Client: What is the target, and where does the binder sit on it?

Consultant: It is a DUF6894 domain-containing protein from Methylobacteriaceae. The site spans a helical face, the strand beside it and nearby loops.

Client: The target sequence, possibly a single domain of the protein, is: MPRYYFDIDDSISIHDEQGQDFSDSAAAQAEAFRRAAVYGGDPANLEKSGVIVVTVRDGPDSVVVRVRLICQVDDRKPGAGANSGVQGSMPHVA

The starting design, a 66-residue minibinder, is: SDRELFERFAEELAYNFARNNGLSLEEVEKYFYEIREALASNVESSARLKLSAKGKDYYFYLYLER

Modelled complex:
């Protein structure tokens, strides 16, 4: 089974030297999404950097895919004040 | 499919976000509904969502680059 490596880049770079075996690149891509979600779901990681990149490699210099997660944090909604919860609209990053 | 990957990501993100912020299971379920609606309107290579906790709004933008 091919071995894939999952680097995480935010305010610091974490280079994966161990890797993990997957049946194919589609399985490795799914794992990259999972790692991005776990990493991005932790407020401590979001406060360090507004950009998290998970890079999937199948060799030292061979990139398969990148998953880029951008998080923008607003301490207060303009004009809304104390409201908190999920809302259905988001600004688009250009 | 990329849509399935984005859906899985958004659900996992919302779950981890809620867990780390002490949100109830009921609040997590609301995230799942809104995530599915947001993904239905997103382009194939990106996803956008908003999650809120502890007086802060978090706007997430996810891009897949091949």
């Amino acid at each position: 089974m091919p071995r894939y490596y999952f680097d995480i880049d935010d305010s610091i770079s974490i280079h994966d030297e161990q890797g993990q075996d997957f049946s194919d690149s589609a399985a490795a891509q799914a794992e990259a999404f999972r790692r991005a979600a776990v990493y991005g779901g932790d407020p401590a990681n979001l406060e360090k950097s507004g950009v998290i990149v998970v890079t999937v490699r199948d060799g030292p210099d061979s990139v398969v895919v990148r998953v880029r997660l951008i998080c923008q944090v607003d301490d207060r909604k303009p004009g809304a004040g104390a409201n908190s919860g999920v809302q259905g609209s988001m600004p688009h990053v250009a | 499919s990329d849509r399935e990957l984005f859906e899985r990501f958004a659900e996992e993100l919302a779950y981890n976000f809620a867990r780390n912020n002490g949100l109830s299971l009921e609040e997590v379920e609301k995230y799942f509904y809104e995530i599915r609606e947001a993904l239905a309107s997103n382009v194939e290579s990106s996803a956008r969502l908003k999650l809120s906790a502890k007086g802060k709004d978090y706007y997430f933008y996810l891009y897949l680059e091949r």

How are they arranged?

Consultant: The binder's first helix lies against the target's helical face, while its third strand pairs with the target's strand through backbone hydrogen bonds. All structures and binding effects here are computed predictions, not experimental findings.

Client: What does p.Tyr59Asn do in the binder's third strand?

Consultant: The predicted effect is neutral, so the starting design stays as the baseline. Both residues pair with the backbone of target Gln72. Asparagine gives up tyrosine's packing on target Met90 but hydrogen-bonds to target Asp74, and these changes may offset each other.

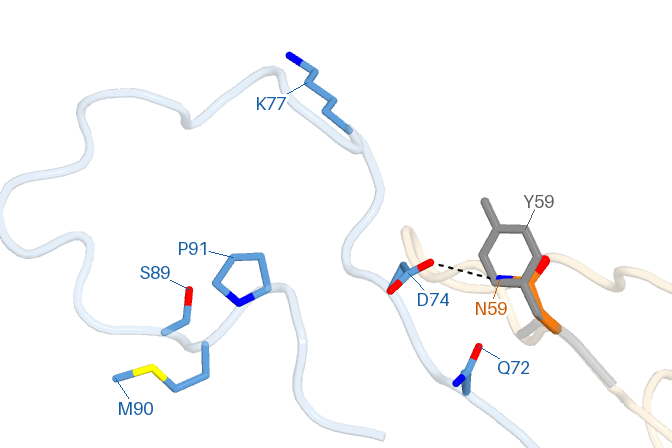
The p.Tyr59Asn substitution near target Gln72, Asp74 and Met90, with the old side chain gray, the new one orange and target residues blue. Throughout, dashed lines are the polar contacts of just the one model drawn; some don't hold up in repeat predictions, and the text doesn't count them.

Client: And p.Phe9Val, in the first helix?

Consultant: The modelled interface deteriorates. Phenylalanine spans target Phe33, Ala36, Ala37 and Leu69, whereas valine reaches only Phe33. The shorter side chain probably leaves this hydrophobic patch underfilled.

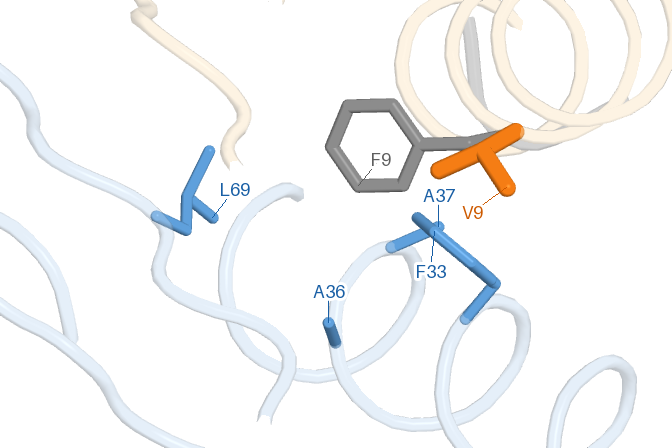
The p.Phe9Val substitution with target Phe33, Ala36, Ala37 and Leu69.

Client: How does p.Phe17Glu fare, further along that helix?

Consultant: It scores below the baseline. Phenylalanine only grazes target Gly41, and glutamate merely brushes target Gly40, Gly41 and Leu46. The binder shifts, and its Leu13 loses contact with target Ala37. A charge may be poorly suited to these nonpolar surroundings.

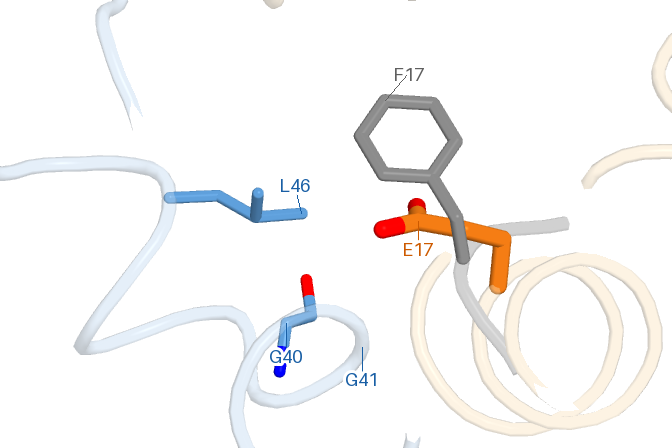
The p.Phe17Glu substitution near target Gly40, Gly41 and Leu46, with the old binder laid onto the new pose.

Client: What about p.Phe60Tyr in the third strand?

Consultant: The modelled interface improves, and this variant becomes the baseline. The ring keeps its contacts with target Leu69 and Cys71, trades target Leu46 for Gly40, and now hydrogen-bonds to the Gly40 backbone. Glycine has no side chain to shield its backbone, so the added hydroxyl plausibly finds an accessible partner while the ring still packs.

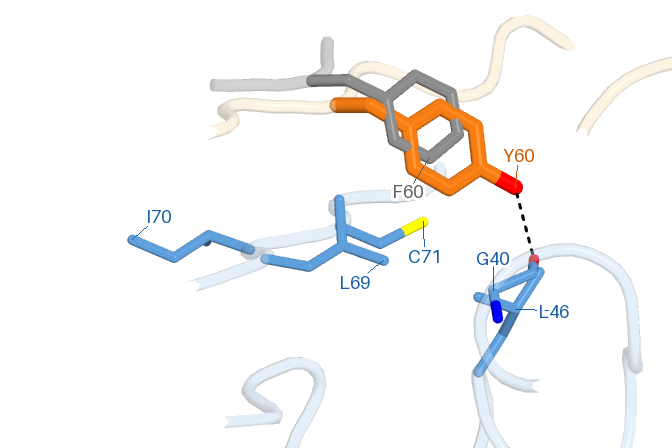
The p.Phe60Tyr substitution among target Gly40, Leu46, Leu69 and Cys71.

Client: What happens with p.Leu13Phe in the first helix?

Consultant: The predicted effect is negative. Phenylalanine retains leucine's contacts with target Ala37 and Gly40 and adds Gly41, but binder Tyr60 loses its hydrogen bond to Gly40. The larger ring may crowd that bond, so extra contact need not mean a better fit.

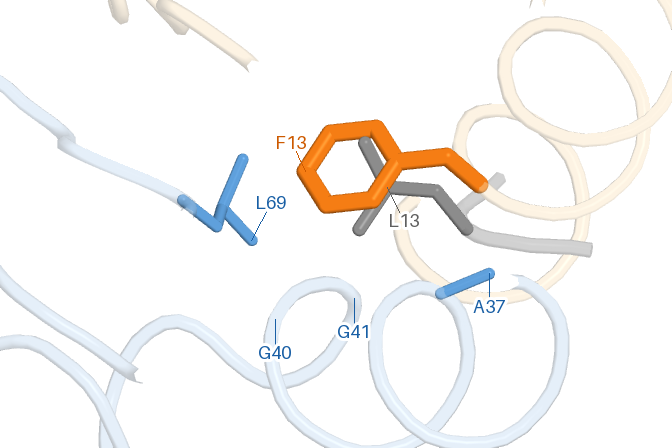
The p.Leu13Phe substitution beside target Ala37, Gly40 and Gly41.

Client: And p.Leu64Gly, near the end of the third strand?

Consultant: That variant scores far below the baseline. Leucine nestles against target Gln29, Phe33 and Val65, while glycine only skims target Arg66. Removing the side chain likely opens a hydrophobic gap, and glycine's flexibility may also loosen the strand.

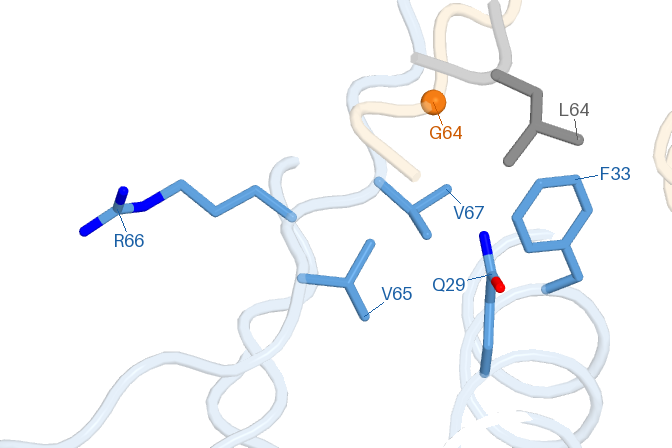
The p.Leu64Gly substitution with target Gln29, Phe33, Val65 and Arg66.

Client: What does p.Phe9Trp do?

Consultant: The modelled interface deteriorates. Tryptophan touches target Phe33 and Ala37 but loses Ala36 and Leu69, and the binder moves on the target. Since valine also falls short here, the patch seems to need a particular size and shape, which phenylalanine matches best of the three.

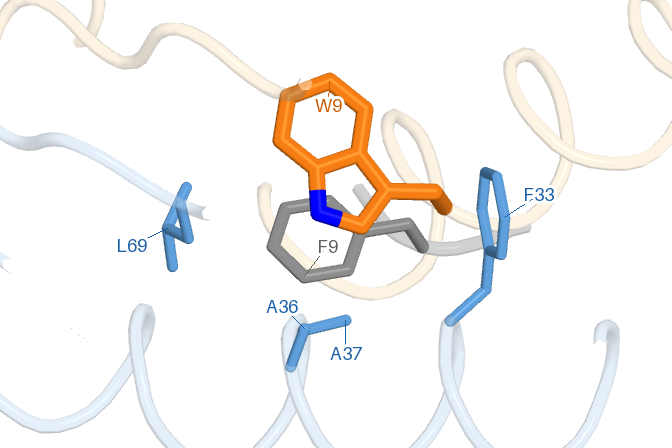
The p.Phe9Trp substitution with target Phe33, Ala36, Ala37 and Leu69.

Client: How about p.Ser52Pro in the second strand?

Consultant: The predicted effect is strongly negative. Either residue makes only glancing contact with target Arg76, so direct contacts do not explain it. Proline lacks a backbone amide hydrogen and restricts backbone angles, which could disturb the binder's own sheet.

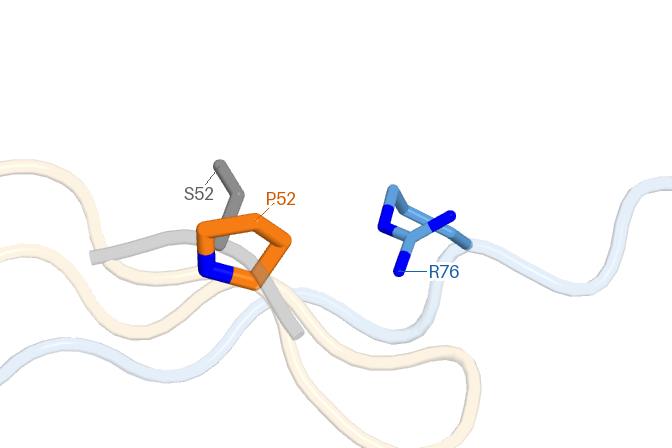
The p.Ser52Pro substitution near target Arg76.

Client: And p.Tyr33Arg, in the binder's first strand?

Consultant: It scores below the baseline. Neither residue touches the target consistently in this comparison. Binder Tyr63 loses its packing against target Arg68 while other contacts appear, leaving no clear cause.

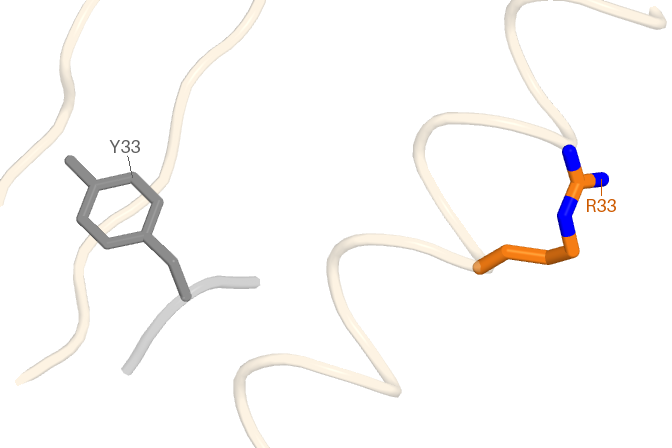
The p.Tyr33Arg substitution, with the old binder laid onto the new pose and no target residue close enough to draw.

Client: What comes of p.Lys56Arg, at the start of the third strand?

Consultant: The predicted effect is positive, and the new baseline carries both Arg56 and Tyr60. In the previous baseline, lysine only brushes the target stretch from Val73 to Arg76. Arginine rests against target Asp75 and forms a salt bridge with it. Both side chains are positive, but arginine's longer reach and broad guanidinium group probably engage the carboxylate more readily.

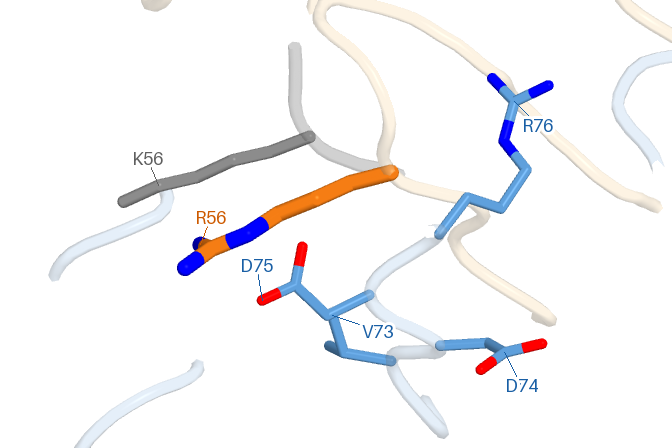
The p.Lys56Arg substitution beside target Val73, Asp74, Asp75 and Arg76.

Client: What about p.Asn16Asp in the first helix?

Consultant: The modelled interface deteriorates. Both residues lie against target Val38, and they are similar in size, so placing a charge beside that hydrophobic side chain may be the cost. Elsewhere, binder Leu5, Tyr33 and Tyr61 lose the baseline's contacts with target Gln29, Met90 and Val93, respectively.

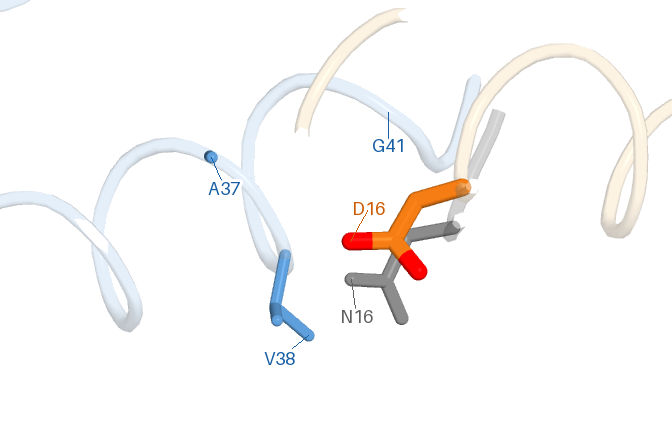
The p.Asn16Asp substitution near target Ala37, Val38 and Gly41.

Client: And p.Asp2Tyr, near the binder's amino terminus?

Consultant: The modelled interface deteriorates sharply. Old and new residues alike scarcely reach target Gln29, although several contacts elsewhere disappear, including that of binder Leu64 with Gln29. The local contacts do not account for so large a drop. Aspartate often stabilizes the start of a helix, and that role may be lost.

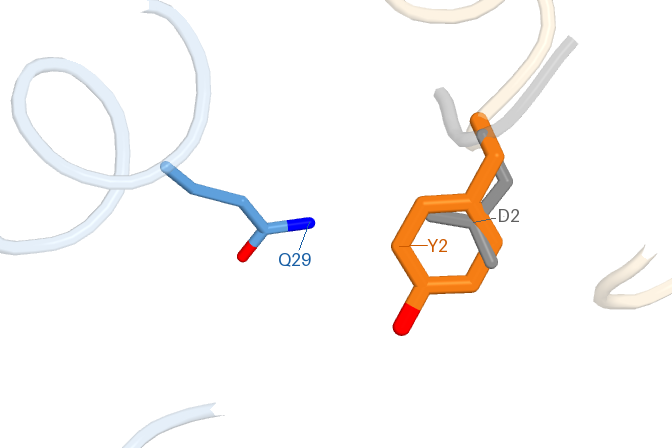
The p.Asp2Tyr substitution near target Gln29.

Client: How does p.Tyr59Asn fare on the current baseline?

Consultant: Here it scores below the baseline. Tyrosine now lies against both target Met90 and Pro91. Asparagine loses both, keeps the strand pairing with target Gln72 and adds a hydrogen bond to that residue's backbone, without the earlier bond to target Asp74. More packing lost and a different polar partner may explain why a previously neutral substitution now carries a cost.

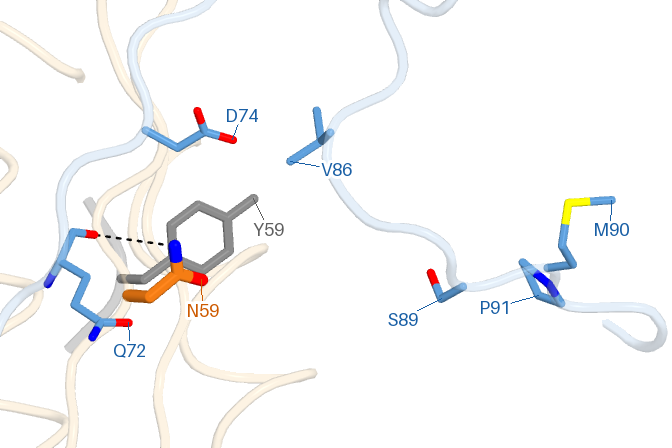
The p.Tyr59Asn substitution with target Gln72, Asp74, Met90 and Pro91.

Client: What does p.Leu5Ala do in the first helix?

Consultant: Its predicted effect is large and negative. Leucine covers target Gln29, Ala30 and Phe33, but alanine retains only Phe33. Alanine suits a helix well, so lost packing is a likelier cause than a weakened helix.

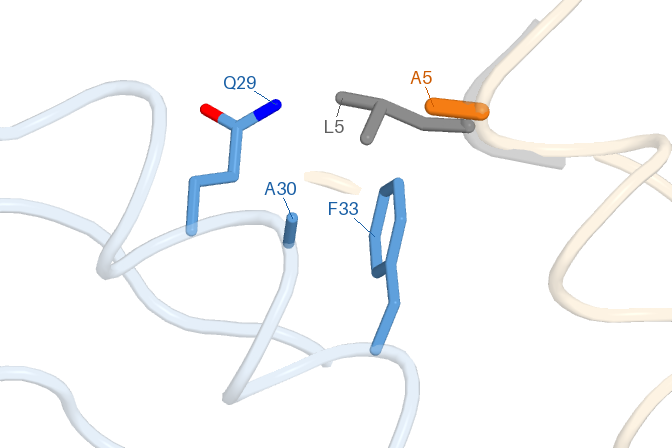
The p.Leu5Ala substitution with target Gln29, Ala30 and Phe33.

Client: And p.Asn16Tyr?

Consultant: This variant scores below the baseline. Tyrosine contacts target Val38 just as asparagine does, gaining no partner for its bulk, while binder Tyr33, Tyr61 and Leu64 each lose a contact. Taken with the aspartate result, this suggests a preference for a compact, neutral side chain, though the Val38 contact alone does not distinguish the three.

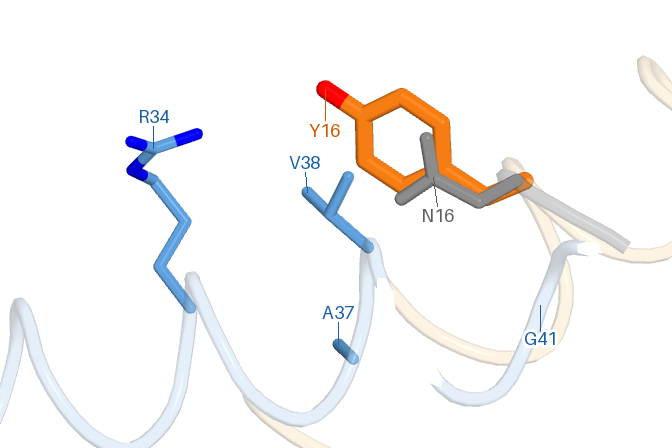
The p.Asn16Tyr substitution near target Arg34, Ala37, Val38 and Gly41.

Client: What about p.Tyr61Ala in the third strand?

Consultant: The modelled interface deteriorates. Alanine preserves the backbone pairing with target Ile70 but loses the ring's packing on target Ile70 and Val93. The side chain therefore appears to contribute something that strand pairing cannot supply alone.

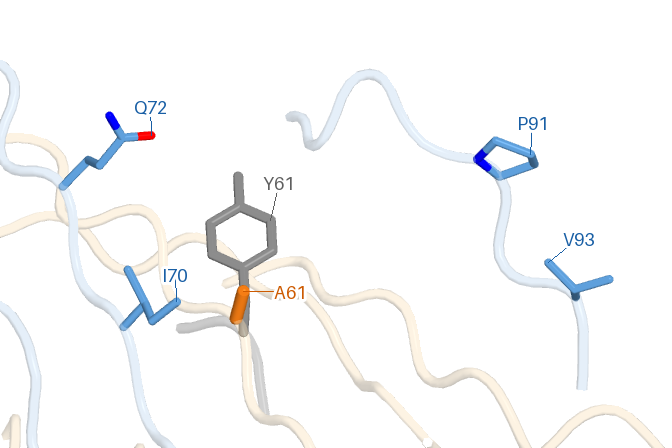
The p.Tyr61Ala substitution with target Ile70, Gln72, Pro91 and Val93.

Client: And p.Arg48Ile in the second strand?

Consultant: The predicted effect is negative. Neither side chain holds a stable contact with the target here. Binder Tyr61 loses its contact with target Val93, but why this follows is unclear.

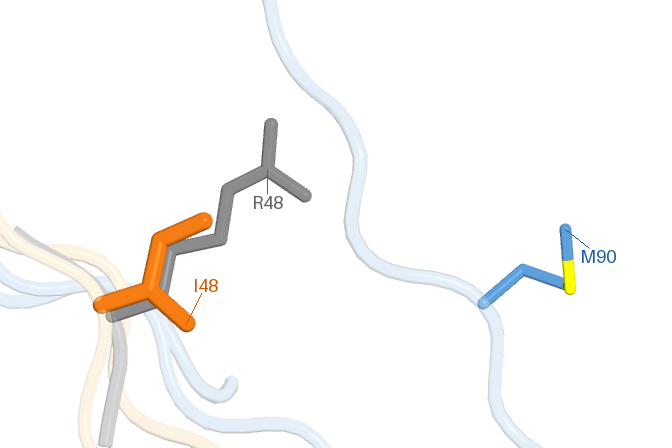
The p.Arg48Ile substitution near target Met90.

Client: Which design comes out best overall?

Consultant: The one combining p.Phe60Tyr and p.Lys56Arg. It scores far above the starting design, and its interface is predicted with confidence.

Its sequence is: SDRELFERFAEELAYNFARNNGLSLEEVEKYFYEIREALASNVESSARLKLSAKGRDYYYYLYLER

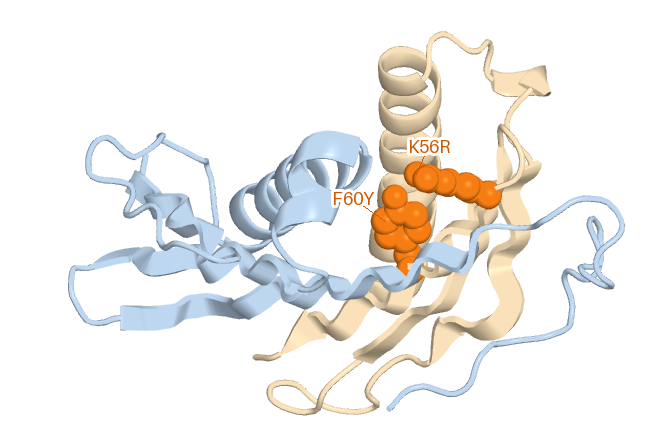
The whole final complex, with the target pale blue, the binder pale orange and the side chains that differ from the start as orange spheres.

Client: So what does this target want from a binder?

Consultant: The predictions favor a paired strand beside a closely fitted hydrophobic face. Binder residues 57, 59, 61, 63 and 65 make backbone hydrogen bonds along the target from Asp74 to Arg66. Around target Phe33, the preferred binder residues are leucine at 5 and 64 and phenylalanine at 9. Binder Phe6 and Leu62 also sit there, though no variant tests them.

Along the binder's strand, the models favor tyrosine at 60 to reach the backbone of target Gly40, and arginine at 56 to pair with target Asp75. Tyrosine at 61 covers target Ile70 and Val93, while tyrosine at 59 covers target Met90 and Pro91, with a benefit that depends on the baseline. In the binder's helix, leucine at 13 and neutral asparagine at 16 fare better than the replacements tried.

The predictions argue against shrinking the binder's hydrophobic anchors, adding bulk at 9, 13 or 16, placing negative charge at 16 or 17, and putting proline at 52. They also favor keeping binder Asp2, Tyr33 and Arg48, since a residue with little direct target contact can still be costly to replace.